Scientist: The target is an RNA-binding protein from Rubrobacteraceae, or possibly one domain of it: MRTMPGEAMLRVGNVRDEAAMESVRDALDRLGVNYEHVRSEPDDDRFPQTAFFYVPDDSAGDVERALAGLSGEHGFDAEVL

The starting binder is a nanobody: EVQLVESGGGLVQPGGSLTLSCAASGFTFSSKIMAWYRQAPGKKRELVAGINTKGRGFYMDSVKGRFTISRDNAKNSVYLQMNSLRAEDTAVYYCATSLSSPRGGLEESDLLWGQGTLVTVSS

The predicted pose of the binder on its target:
């Protein structure tokens, strides 16, 4: 096709620990989203942190819904920009 | 040879502005997500801002609204406009990318760094 999908930015604030980070990655993997994680802590992970993922624009709605279901459990806030 | 070279650092007063530049060579710049990281004295490196191949930027909360990332693919360069600088912005600033492909993005262990440029914000 002539057009590549654009990319949106998933911002996940207040990721409190590795379990919360894994839950985000697992949700994206279950959706089949082709994402790119941009680490905020490049040397050693420190928590709490804000995490950033580029995700396809056409997945933004599904991503928001999936992460809204997880945000109460892990205490993070998620937003597609 | 693969290189990232940062420039534009210096001494500036609080509230001041600086523009950092990063010149890239030796790889296909237009296909890479680019980022700025910083390391303050005695601290670990942290992300400041990133930008995808289409020019869509994003920012850590500590700099959002004050810093702007941009890129010029024709010049193989990425920039960081820093406004309203604060003492806590004092750090060595590094341009970074990953030479690995997508899921490896700017994830750990594969990052290529420049030598860094020092920004000092002091009264």
């Amino acid at each position: 096709m002539r057009t590549m999908p654009g990319e949106a930015m998933l911002r996940v604030g207040n990721v409190r620990d590795e379990a919360a980070m894994e839950s985000v990655r697992d949700a994206l993997d279950r959706l089949g989203v082709n994402y790119e994680h941009v680490r905020s802590e490049p040397d050693d992970d420190r928590f709490p942190q804000t995490a950033f993922f580029y995700v396809p624009d056409d997945s933004a709605g599904d991503v928001e819904r999936a992460l809204a279901g997880l945000s109460g459990e892990h205490g993070f806030d998620a937003e597609v920009l | 040879e693969v290189q990232l070279v940062e420039s534009g650092g210096g001494l500036v007063q609080p509230g001041g502005s600086l523009t950092l530049s990063c010149a890239a060579s030796g790889f296909t710049f237009s296909s890479k997500i680019m980022a700025w990281y910083r390391q303050a004295p005695g601290k670990k490196r942290e992300l400041v801002a990133g930008i995808n191949t289409k020019g869509r930027g994003f920012y850590m909360d500590s700099v959002k609204g004050r810093f702007t990332i941009s890129r010029d693919n024709a010049k193989n360069s990425v920039y960081l406009q820093m406004n309203s600088l604060r003492a806590e912005d004092t750090a060595v600033y590094y341009c970074a990318t990953s030479l690995s492909s997508p899921r490896g993005g700017l994830e750990e262990s594969d990052l290529l760094w420049g030598q860094g440029t020092l920004v000092t914000v002091s009264s």

Where does it sit?

Colleague: Against the target's strands and neighboring loops. All structures and binding effects here are predictions, not measurements, and may be mistaken. Numbering is sequential along each chain.

Scientist: Is the F58→Y variant, in the binder's CDR2, a stronger binder than the start?

Colleague: No, it is predicted to be far weaker. F58 nestles among target M9, V38, F52 and Y54, while the variant has no reliable pose. This hydrophobic patch probably accommodates an added hydroxyl poorly.

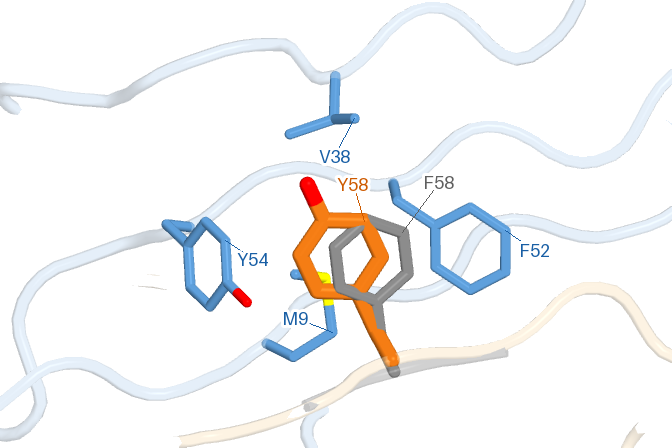
F58→Y laid onto the earlier pose, with the old side chain gray, the new one orange, and target M9, V38, F52 and Y54 blue. Throughout, dashed lines are the polar contacts of just the one model drawn; the description keeps to bonds found in a majority of the models.

Scientist: Is E108→I, in CDR3, going to make binding worse?

Colleague: No, it is predicted to bind better and becomes the current lead. E108 only grazes target R39, whereas isoleucine rests against R39, P42 and D43. Binder E107 also gains a salt bridge to target R39. Trading a negative charge for packing may suit this acidic loop.

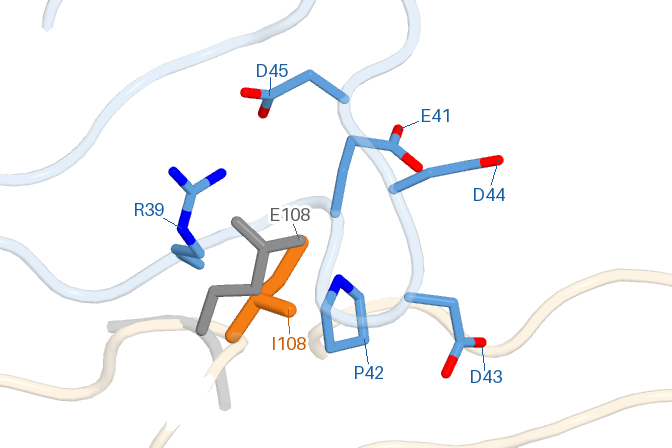
E108→I beside target R39, P42, D43 and D44.

Scientist: Do K54→R in CDR2 and E107→G in CDR3 cost us anything?

Colleague: Yes, predicted binding falls. K54 brushes target P5 and G6, and arginine reaches M4's backbone with a hydrogen bond. But glycine gives up the bridge to target R39, and binder R56 loses its bond to target L81. The losses may outweigh the gain, though neither mutation is isolated.

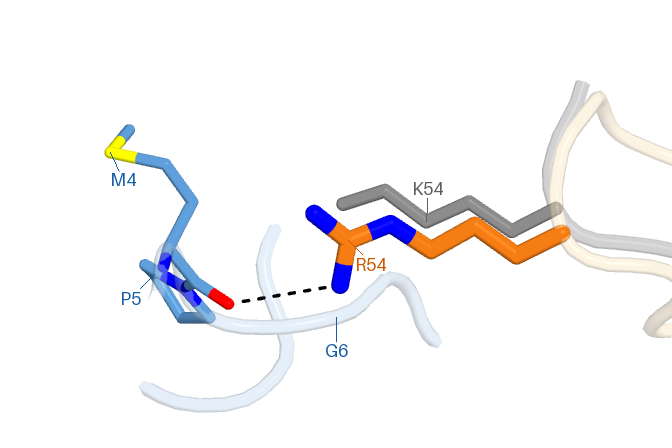
K54→R beside target M4, P5 and G6.

Scientist: True or false: relative to the current lead, I33→L in CDR1 would favor binding.

Colleague: False; it is predicted to disfavor binding. Leucine keeps isoleucine's contacts with target E36 and Y54 and adds V38, so the contacts don't explain the decline.

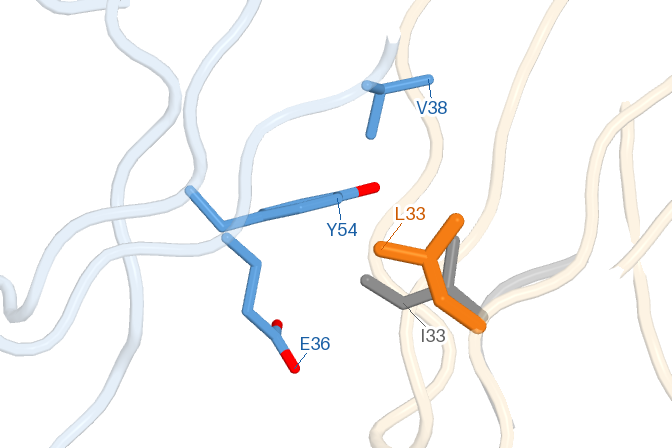
I33→L beside target E36, V38 and Y54.

Scientist: Assume R103→F and L106→Q are introduced in CDR3. Is binding predicted to drop?

Colleague: Yes, sharply. R103's salt bridge to target D29 gives way to phenylalanine lying against N34 and P56. Binder L106 touches target V38 and pairs backbones with H37, whereas glutamine merely skims Y35. Elsewhere, the binder R45 bridge to target D43 disappears. Either mutation could be unseating the loop.

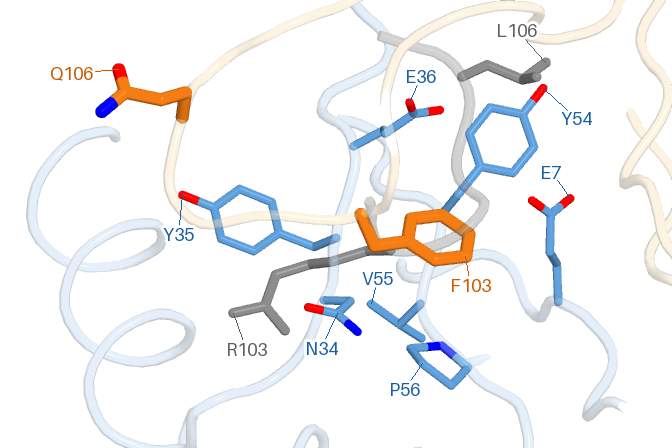
R103→F and L106→Q near target N34, Y35 and P56, with the old binder laid onto the new pose.

Scientist: With I108 in place, does F58→Y give a stronger binder than the current lead?

Colleague: No, far weaker in the prediction. Phenylalanine's fit against target M9, V38, F52 and Y54 again gives way to an uncertain pose.

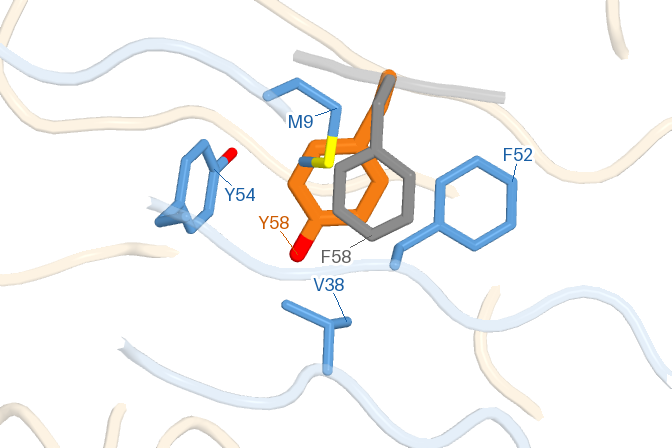
F58→Y beside target M9, V38, F52 and Y54.

Scientist: Is the R56→W variant, in CDR2, going to bind worse?

Colleague: Yes, much worse, as modelled. Arginine hydrogen-bonds to the backbones of target E7 and L81 and leans on A8 and Y54. Tryptophan keeps only the backbone bond to Y54, probably because its rigid ring cannot match arginine's reach and multiple donors.

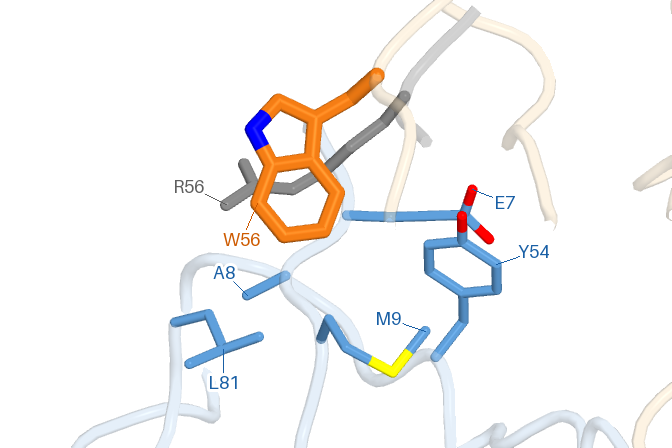
R56→W beside target E7, A8, Y54 and L81.

Scientist: Is there a cost to I33→N in CDR1 together with E107→D in CDR3?

Colleague: No, predicted binding improves, and both join I108 in the current lead. N33 keeps contact with target Y54 but leaves E36, and the shorter D107 loses the bridge to target R39. Binder K44 gains packing against target D44, while binder N52 shifts its hydrogen bond to target E7's backbone. These mixed changes don't clearly explain the gain, and neither mutation earns sole credit.

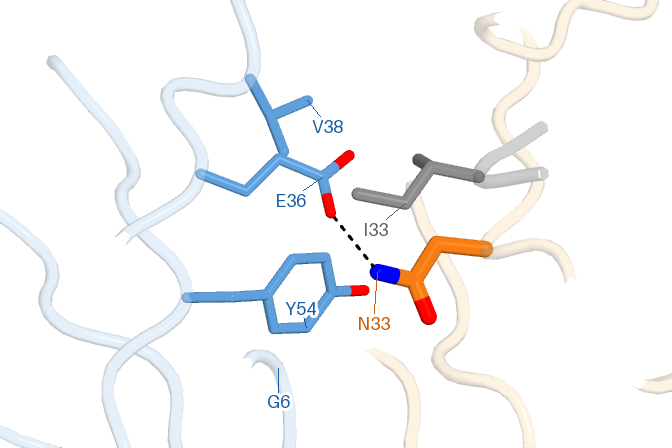
I33→N beside target G6, E36, V38 and Y54.

Scientist: True or false: I108→E in CDR3 would now favor binding.

Colleague: False; computed binding weakens. In this background neither residue holds a steady target contact, so the reason is unclear. Longer-range repulsion from the acidic target is one possibility.

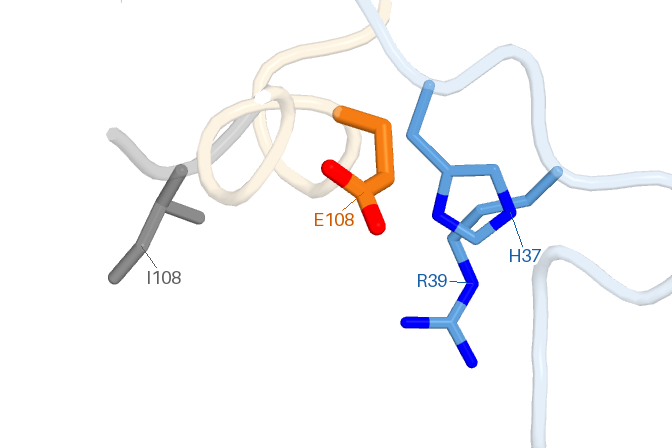
I108→E near target H37 and R39, with the old binder laid onto the new pose.

Scientist: Suppose I108→E comes with T53→S in CDR2. Is binding predicted to drop?

Colleague: Yes, steeply. Neither position steadily touches the target before or after, but binder N52 loses its bond to target E7's backbone. Threonine may help position its neighbor, although T53→S never appears alone.

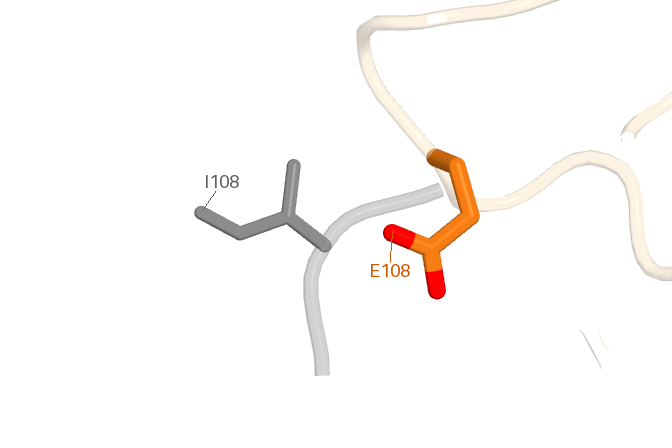
I108→E, with the old binder laid onto the new pose and no target residue close enough to draw.

Scientist: Is the N52→V variant, in CDR2, stronger than the current lead?

Colleague: No, it is expected to be far weaker, with no dependable pose. N52 hydrogen-bonds to target E7's backbone and both bonds to and lies against Y54. Valine is branched and nonpolar, which plausibly disrupts that arrangement.

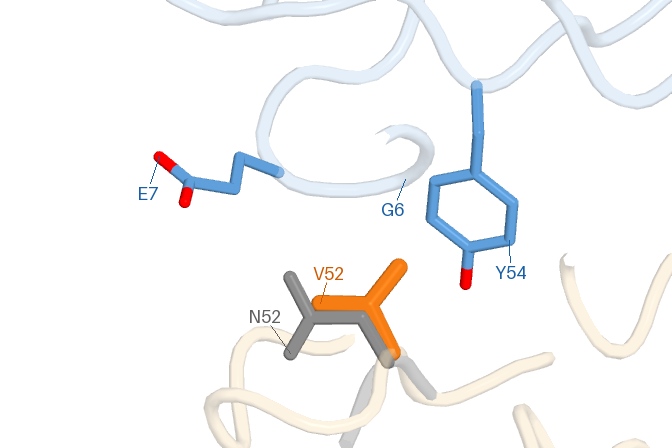
N52→V laid onto the earlier pose, beside target G6, E7 and Y54.

Scientist: Will N33→K, in CDR1, make binding worse?

Colleague: No, predicted binding is about equal, so N33 stays. Lysine keeps the contact with target Y54 and adds salt bridges to E7 and E36, but binder N52 loses its bond to target E7. The changes may cancel.

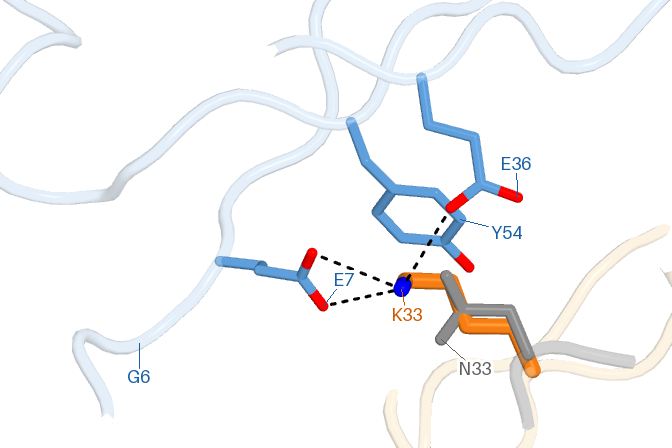
N33→K beside target E7, E36 and Y54.

Scientist: Do G50→V and I51→E, both in CDR2, cost any binding?

Colleague: Yes, the predicted loss is large, and no convincing pose emerges. Both original residues only graze target Y54. Valine may crowd the interface, or glutamate may disturb the nanobody's own packing; the pair leaves that unresolved.

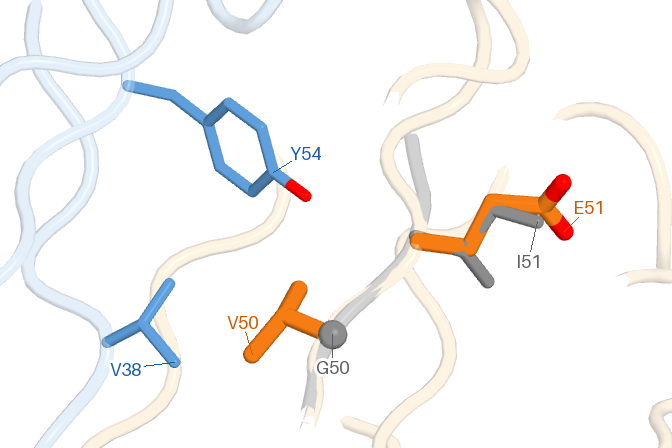
G50→V and I51→E laid onto the earlier pose, beside target V38 and Y54.

Scientist: True or false: F58→V in CDR2 would favor binding.

Colleague: False; it strongly disfavors binding in the model and leaves the pose uncertain. Valine is hydrophobic, but probably too short to span target M9, V38 and F52 as the ring does.

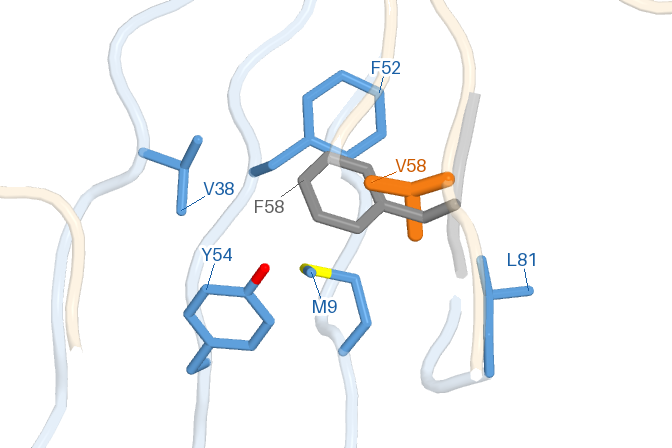
F58→V beside target M9, V38, F52 and Y54.

Scientist: Assume G104→L is introduced in CDR3. Does predicted binding drop?

Colleague: Yes, greatly, and the variant cannot be placed reliably. G104 has no lasting target contact, so contacts offer no explanation. The loop may need glycine's small size or backbone flexibility.

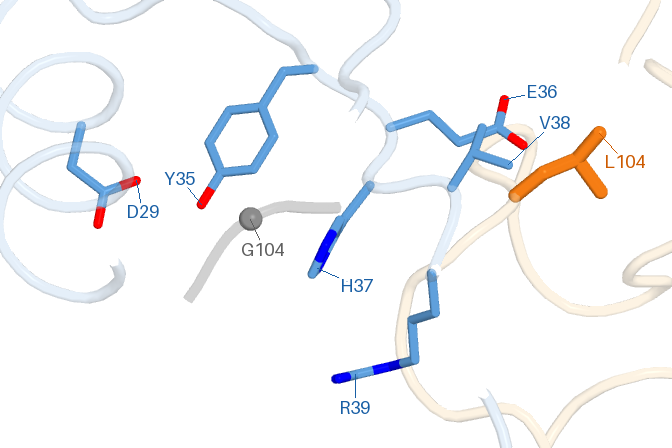
G104→L laid onto the earlier pose, near target D29, Y35 and H37.

Scientist: Do N33→A in CDR1 and F58→V in CDR2 make a stronger binder?

Colleague: No, a far weaker one by prediction. No trustworthy pose replaces N33's contact with target Y54 and F58's with the hydrophobic patch. F58→V alone is similarly damaging, so alanine's effect is unknown.

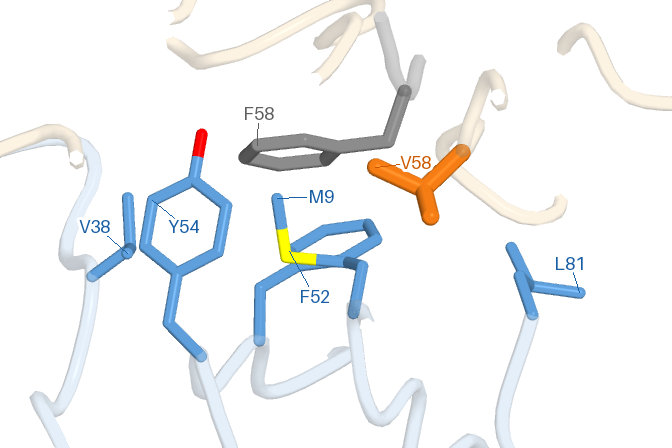
F58→V, from the paired variant, beside target M9, V38, F52 and Y54.

Scientist: Which design ranks highest overall?

Colleague: The one carrying I33→N, E107→D and E108→I: EVQLVESGGGLVQPGGSLTLSCAASGFTFSSKNMAWYRQAPGKKRELVAGINTKGRGFYMDSVKGRFTISRDNAKNSVYLQMNSLRAEDTAVYYCATSLSSPRGGLDISDLLWGQGTLVTVSS

It is predicted to bind far better than the start, with moderate confidence in its modelled interface.

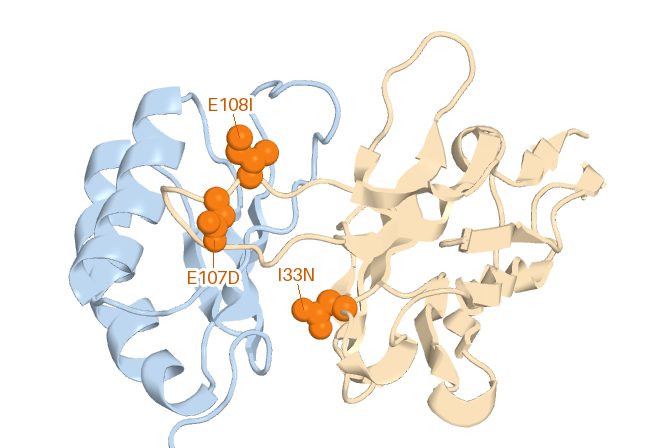
The final complex, with the target pale blue, the binder pale orange, and the side chains from I33→N, E107→D and E108→I as orange spheres.

Scientist: What does this target want from a binder?

Colleague: The predictions favor hydrophobic cover for target M9, V38 and F52, with phenylalanine at binder position 58 rather than tyrosine or valine. Near target E7 and Y54, they favor polar side chains: asparagine at binder 52, arginine over tryptophan at 56, and asparagine or lysine at 33.

The framework supplies much of the remaining modelled interface, although no variant tests it. Binder L47 and M60 lie against target S40 and F52, and aromatic Y37 and W113 against target P42. Binder K44, R45 and D61 form salt bridges with target D44, D43 and R11, respectively.

In the binder's loops, the predictions prefer isoleucine to glutamate at 108, and favor keeping G104 and the G50 and I51 pair. Avoid assuming that a residue with little target contact is free to change, or that extra contacts guarantee stronger predicted binding.